# Designing a minibinder against a DUF2380 domain-containing protein

The target is a DUF2380 domain-containing protein from Acetobacteraceae.

Target sequence: MRLTRRTAWLPLLLSAAAPARAATTILVLDPELRDTSGEGETPAQQRRLAMIGEQLRKGLAASGRYSPVDPAPQRARLAAGPAPGTCPSCAAEAAAALGAQLALVTVVHKVSNLILGIHIVMLDAASGEARGAWQADIRGNTDESWRHGIAWLLRHRLLAGPEAGH

Starting binder, the first reference: GLLDEPYKFIEKEIKKGSMAAKIKISQYMKDFIKKLKKKGLGFSDDELDEIYLKLKDYIKKNYPDFYKKYLERP

Here is the predicted structure of the unmutated complex.
């Protein structure tokens, strides 16, 4: 009787070598508030705009499909000109100036504390033409509602499949 | 009715099938609510929200694939 030791099967860690493609460089512009409620922009809303901007940058970077560039070198120029939400060429020029291939423009449209929408447009930096556009309604002017809306857009729109933007 | 014009705009944009349709429809519906609020017709914020939800329900019922793909809230 020969007792053969059974070797434990080690899980095969296949590093699936993804094609050696550089992630697409993108300027995620600071998100903007379009307030038509008459209440104006509050410090809490300014903080939420910064929060969702960082959420977008982190989410796109974590996907491996995009490489966000630092927006800081263009902030002063952008603040001095037309808002990127109303000036696609301004957004595209800022991205091009930073060597990015794409620009991402985010506008939160607030009609009331119950009726808000997040609109995102992805632009080709060289041409200024839209490569994708997405929207989601959110049902509250709170940190969680804004965060959840961006998380949903990242998962189900921006990062959904090879035809993101449709 | 009050919603006839918004319904015609929504139908027109969906039938165009442009990439921008979802943004245009979302912006239009919100701007329509803003216009109703500014007309001073006495709508409360809750009544305006009900009107907004009626616009979304119209799309859900008549263009369910468009609604599911583009307008379904998180």
């Amino acid at each position: 009787m020969r007792l053969t030791r059974r070797t434990a099967w080690l899980p095969l860690l296949l590093s699936a070598a993804a094609p050696a493609r550089a992630a697409t460089t993108i300027l995620v512009l600071d998100p903007e508030l379009r307030d038509t409620s008459g209440e104006g922009e509050t410090p809490a809303q300014q903080r939420r705009l910064a929060m969702i901007g960082e959420q977008l940058r982190k989410g796109l970077a974590a996907s491996g499909r995009y490489s966000p560039v630092d927006p800081a070198p263009q902030r002063a120029r952008l603040a001095a000109g037309p808002a990127p939400g109303t000036c696609p060429s301004c957004a595209a020029e800022a991205a091009a100036a930073l060597g990015a291939q794409l620009a991402l423009v985010t506008v939160v449209h607030k009609v009331s504390n119950l009726i808000l929408g997040i609109h995102i447009v992805m632009l080709d930096a060289a041409s200024g033409e839209a490569r994708g556009a997405w929207q989601a309604d959110i049902r509250g002017n709170t940190d969680e509602s804004w965060r959840h809306g961006i998380a949903w857009l990242l998962r189900h729109r921006l990062l959904a499949g090879p035809e993101a933007g449709h | 009715g009050l919603l006839d014009e918004p319904y015609k705009f929504i139908e027109k944009e969906i039938k165009k099938g442009s990439m921008a349709a979802k943004i245009k429809i979302s912006q239009y519906m919100k701007d329509f609510i803003k216009k109703l609020k500014k007309k001073g017709l006495g709508f409360s914020d809750d009544e305006l929200d009900e009107i907004y939800l009626k616009l979304k329900d119209y799309i859900k019922k008549n263009y369910p694939d468009f609604y599911k793909k583009y307008l379904e809230r998180p």

All structures and binding outcomes here are computational predictions, and none comes from an assay.

## 1. I23M+D49I

Binder I23 rests against target W134, while binder D49 touches target L114 and I115 and forms a salt bridge with R139. What happens to binding in the I23M+D49I variant?

It likely drops sharply, and the binder can no longer be placed reliably. Losing the salt bridge is a plausible cause, but neither mutation is tested alone.

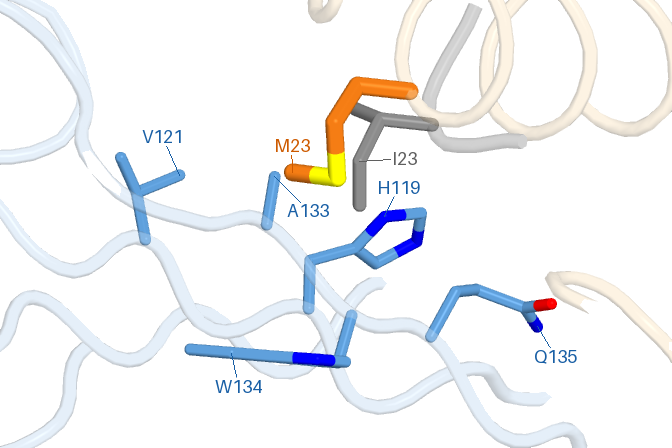
I23M near target H119, W134 and Q135, with the old side chain gray, the new one orange and target residues blue. Throughout, dashed lines are the polar contacts of just the one model drawn; a bond that most other predictions lack is treated as absent in the text.

## 2. I33V

Binder I33, in helix 2, contacts target V111. What does I33V do to affinity?

It leaves predicted affinity about the same, and I33 stays. The shorter valine only grazes target V111 and I115, suggesting that close packing here adds little.

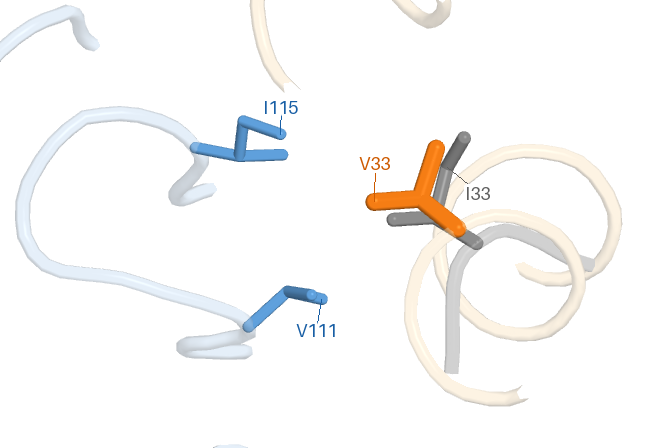
I33V beside target V111 and I115.

## 3. Y52L

Binder Y52, in helix 3, lies against target I115 and D137 and hydrogen-bonds to D137. Is binding better after Y52L, or not?

No, it is predicted to be far worse, and no dependable bound arrangement emerges. Leucine lacks both the ring and the hydroxyl, and either loss could matter.

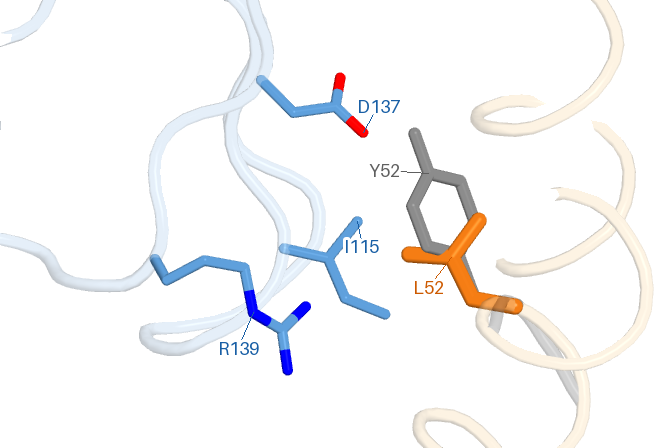
Y52L laid onto the reference's pose, with target I115, D137 and R139.

## 4. K37E

Binder K37, in helix 2, just brushes target S37. Does K37E make the binder–target association less stable?

No, the modelled association becomes far more stable, and this variant becomes the reference. E37 has no lasting target contact, but binder M19 now meets target A133, and binder K34 hydrogen-bonds to the backbone of target T36. Glutamate may act indirectly, steadying the positive K34 one helical turn away.

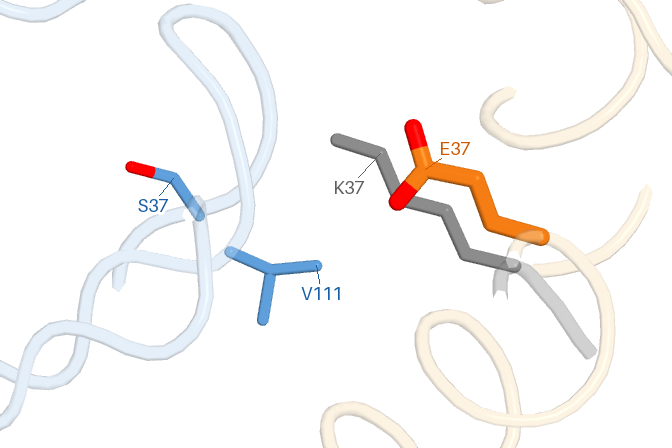
K37E near target S37 and V111.

## 5. Y52F

Binder Y52 offers its ring to target I115 and D137, and its hydroxyl to D137. What happens to binding in the Y52F variant?

It likely falls a long way. Phenylalanine keeps both packing contacts but cannot make the hydrogen bond, which points to the hydroxyl as the feature that both replacements for Y52 miss.

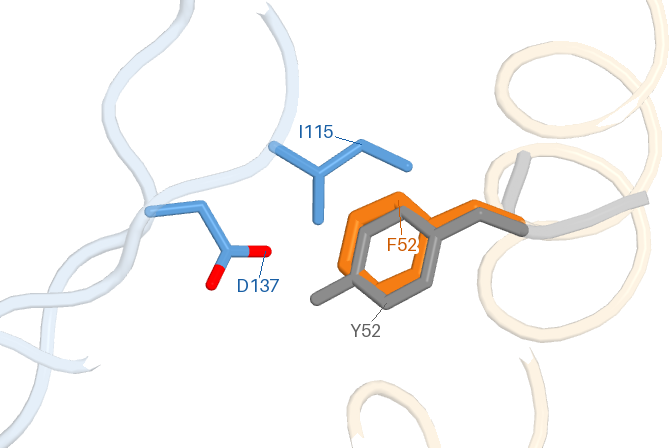
Y52F against target I115 and D137.

## 6. K22H+R73S

Binder K22, in helix 2, hydrogen-bonds to the backbone of target A133. Binder R73, in the terminal loop, touches target W152 and hydrogen-bonds to H148 and the D137 backbone. What does K22H+R73S do to affinity?

It raises predicted affinity, and both mutations join the reference. Both backbone bonds persist, and S73 settles against target A136 and D137. Binder I23, K56 and E72 gain contacts with target Q135, D137 and R157 respectively, while binder M19 leaves target A130 through G132. A small serine may seat the loop better, though neither mutation can take the credit alone.

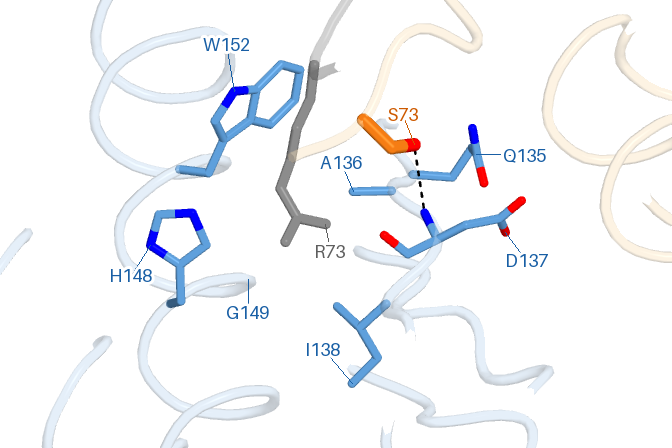
R73S among target A136, D137, H148 and W152.

## 7. H22F

Binder H22 hydrogen-bonds to the backbone of target A133. Is binding better after H22F, or not?

It is predicted to be about unchanged, so H22 stays. Phenylalanine lies along target A133, W134 and Q135, while a few contacts shift elsewhere. Its packing may make up for the lost hydrogen bond.

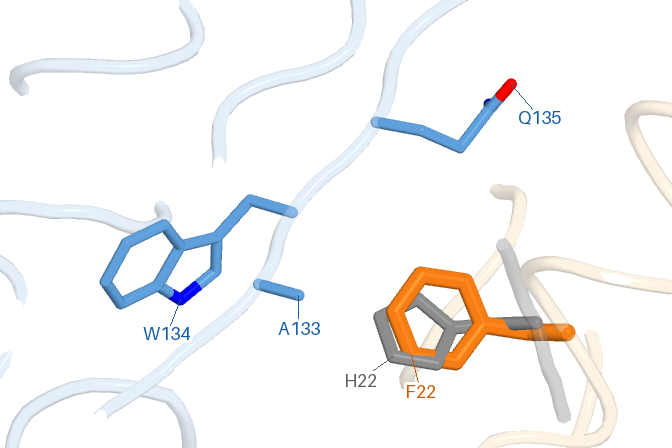
H22F alongside target A133, W134 and Q135.

## 8. K56H

Binder K56, in helix 3, forms a salt bridge with target D137. Does K56H make the association less stable?

Yes, the computed association is much less stable, and the binder's placement becomes uncertain. Histidine is shorter and mostly uncharged, so it probably cannot replace lysine as a partner for this aspartate.

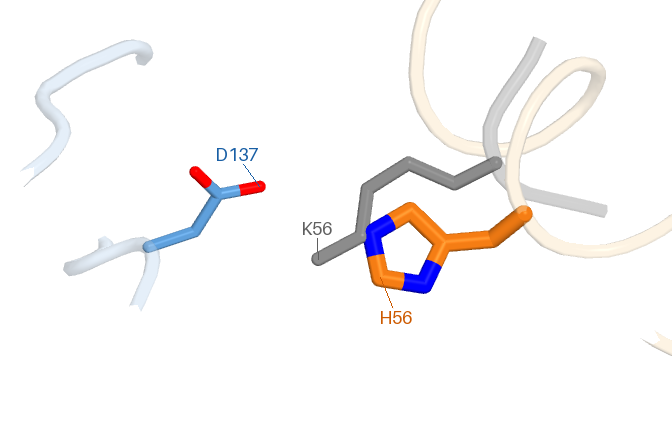
K56H laid onto the reference's pose, with target D137.

## 9. L53M

Binder L53, in helix 3, makes only glancing contact with target R139. What happens to binding in the L53M variant?

It likely stays put, and L53 is kept. Methionine touches R139 just as lightly, so this hydrophobic swap seems peripheral to the interface.

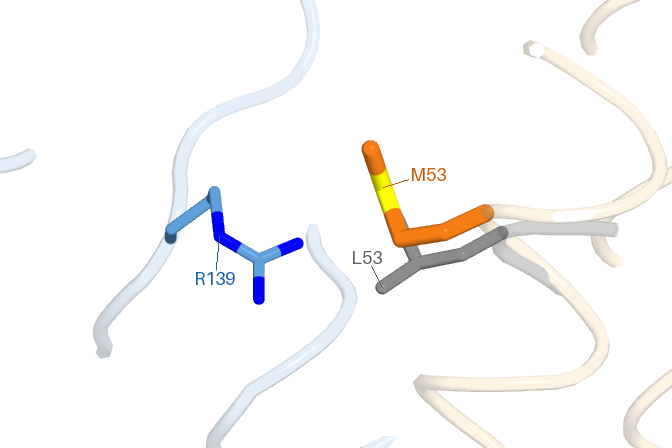
L53M near target R139.

## 10. S73N

Binder S73 sits against target A136 and D137 and hydrogen-bonds to the D137 backbone. What does S73N do to affinity?

It reduces predicted affinity. Asparagine keeps the backbone bond and touches target A136 and W152. Binder L53 gains contact with target R139, but binder K56 loses its packing against target D137, and the binder K68 backbone loses its bond to target R157. The larger side chain may nudge its surroundings out of place.

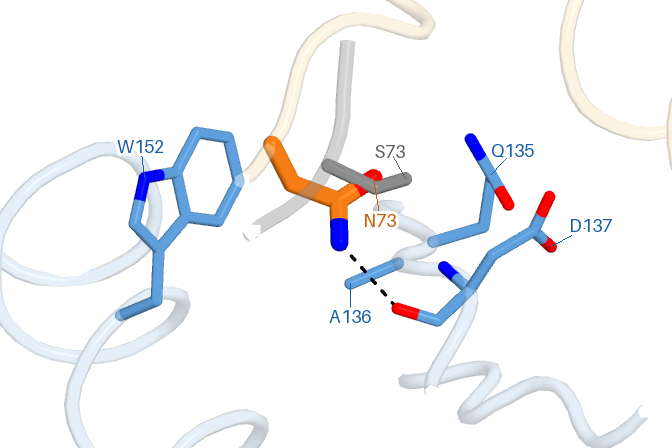
S73N with target A136, D137 and W152.

## 11. K34A

Binder K34, in helix 2, leans on target T36 and hydrogen-bonds to its backbone. Is binding better after K34A, or not?

Yes, it is predicted to be better, and A34 enters the reference. Alanine only skims target T36 and V111, so the contacts do not explain the gain. It may help by favoring the helix, or by removing a positive charge near target R34.

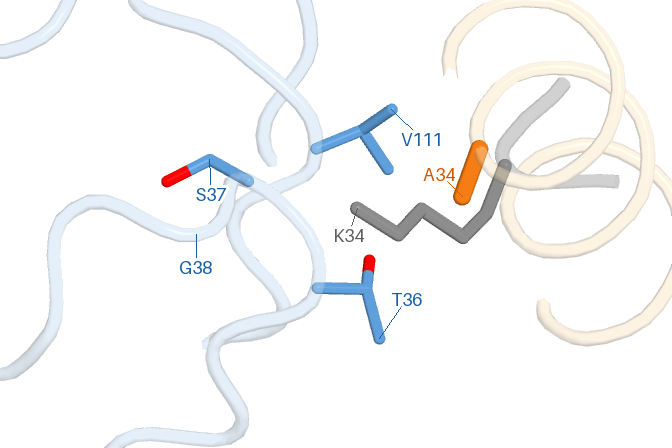
K34A near target T36, S37 and V111.

## 12. E37K+D46K

Binder E37 lightly touches target S37, and binder D46, in helix 3, scarcely reaches target L114. Does E37K+D46K make the association less stable?

No, predicted stability is about the same, and the reference stands. K37 hydrogen-bonds to the backbone of target S37, while K46 finds no regular partner. The two charge reversals could each be neutral, or could cancel.

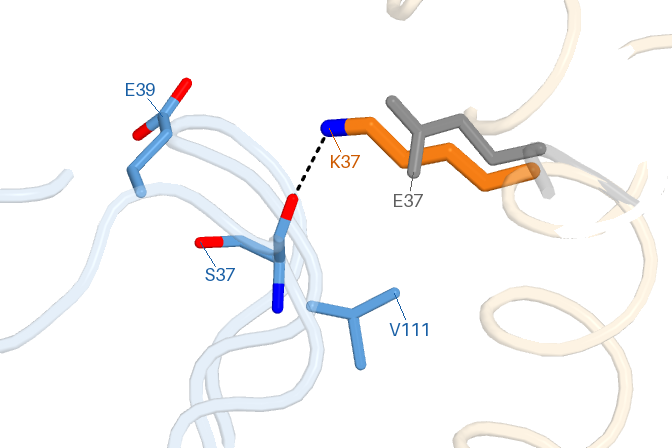
E37K, from the double variant, near target S37, E39 and V111.

## 13. E37K

Binder E37 still has only its faint contact with target S37. What happens to binding with E37K alone?

It likely holds level, so E37 remains. Lysine again bonds to the S37 backbone, while binder P74 loses contact with target H148. Reversing the once valuable K37E thus costs little, perhaps because glutamate mattered mainly while binder K34 was its neighbor.

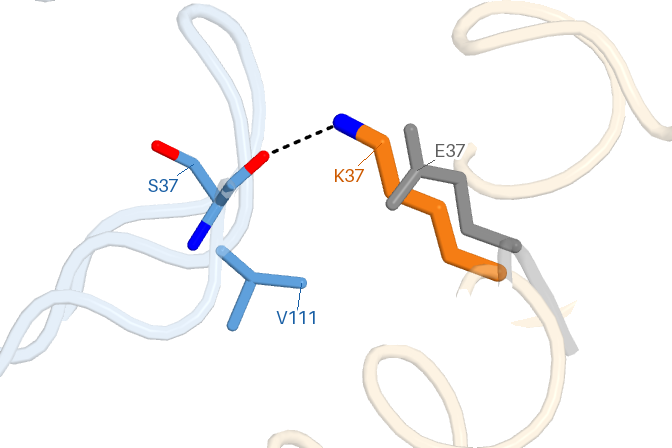
E37K alone, near target S37 and V111.

## 14. K30F+E72D

Binder K30, in helix 2, lies across target H109, V111 and I115 and forms a salt bridge with D137. The backbone of binder E72 hydrogen-bonds to target R157. What does K30F+E72D do to affinity?

It lowers computed affinity. F30 extends the packing to target L116 and G117 but has no charge to offer D137, and D72 only brushes target Q135, W152 and R157. The extra packing apparently fails to repay the lost polar interactions, though the mutations' effects cannot be separated.

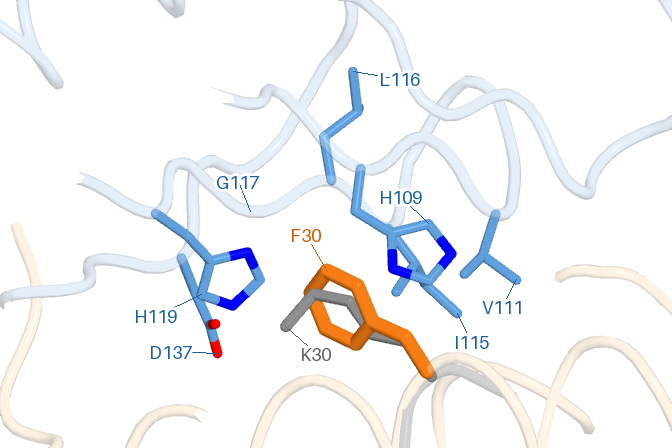
K30F among target H109, V111, I115 and D137.

## 15. P74I

P74, the binder's last residue, rests on target H148 and W152. Is binding better after P74I, or not?

No, it is expected to be worse. I74 adds contacts with target A136, I138 and G149, and its backbone hydrogen-bonds to D137 and H148. However, among other shifts, binder H22 loses its bond to target A133, and binder S73 leaves target A136. Proline's rigidity may be worth more than the added contacts.

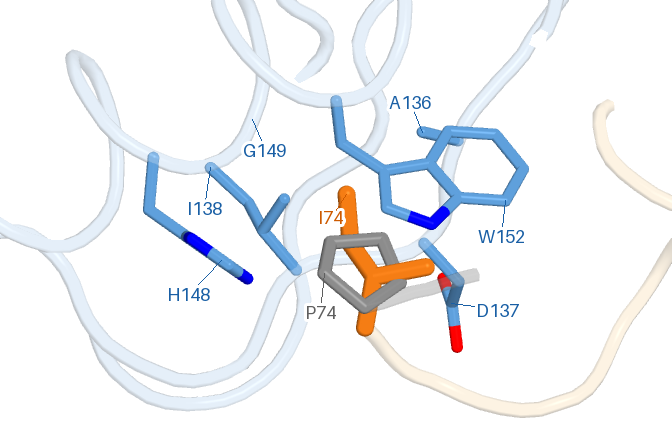
P74I with target D137, I138, H148 and W152.

## 16. A20L

Binder A20, in the loop before helix 2, has no consistent target contact. Does A20L make the association less stable?

No, the modelled association becomes more stable, and L20 joins the reference. Leucine merely grazes target A130 and A133, but binder M19 gains contact with target R131 and G132, and binder H22 with target W134. The benefit probably comes from better positioning of these neighbors.

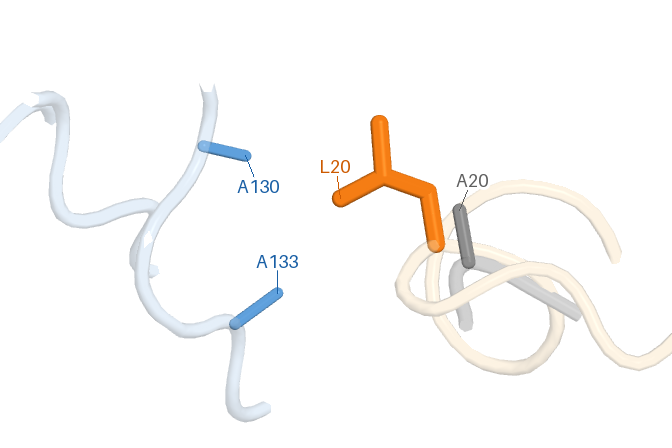
A20L near target A130 and A133.

## 17. D46S

Binder D46 has no regular partner on the target in this reference. What happens to binding in the D46S variant?

It likely stays where it is, and D46 is kept. Serine finds no partner either, which suggests that charge matters little here.

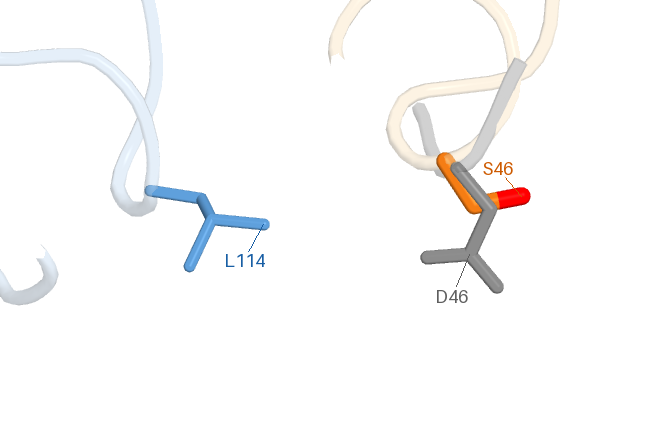
D46S with target L114.

## Which design ranks highest?

The best design carries A20L+K22H+K34A+K37E+R73S. It is predicted to bind far better than the start, with a confidently modelled interface.

Final sequence: GLLDEPYKFIEKEIKKGSMLAHIKISQYMKDFIAKLEKKGLGFSDDELDEIYLKLKDYIKKNYPDFYKKYLESP

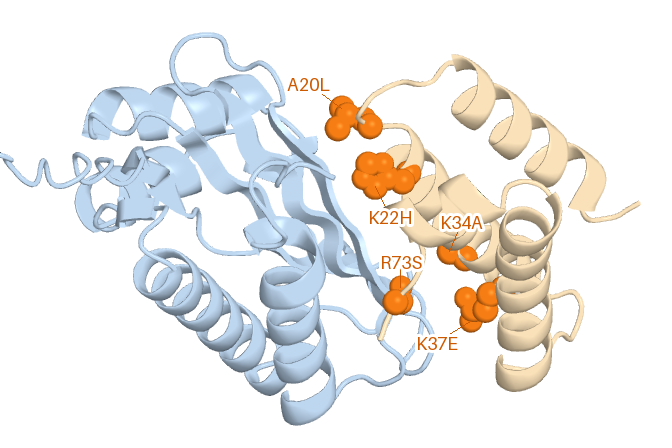
The final complex, with the target pale blue, the binder pale orange and side chains that differ from the start as orange spheres.

## What does this target want from a binder?

The predictions favor surrounding target D137, on a strand, with polar partners: the hydroxyl of binder Y52, the positive charges of K30 and K56, and a small S73 bonded to its backbone. The best design also keeps acidic binder D31 and D49 opposite target R34 and R139, and binder S26 hydrogen-bonded to target H119 and Q135.

Along target A130 through Q135, they favor packing by binder M19, I23 and a ring at position 22, supported by leucine at 20. Alanine suits binder position 34 and proline suits 74. Glutamate at 37 helps greatly alongside K34 but appears optional in the later design, and positions 33, 46 and 53 tolerate the substitutions tried.

Above all, the predictions argue against removing the binder's Y52 hydroxyl or K56 charge. They also disfavor S73N, P74I and the pairs I23M+D49I and K30F+E72D, both of which trade a salt bridge for a hydrophobic side chain.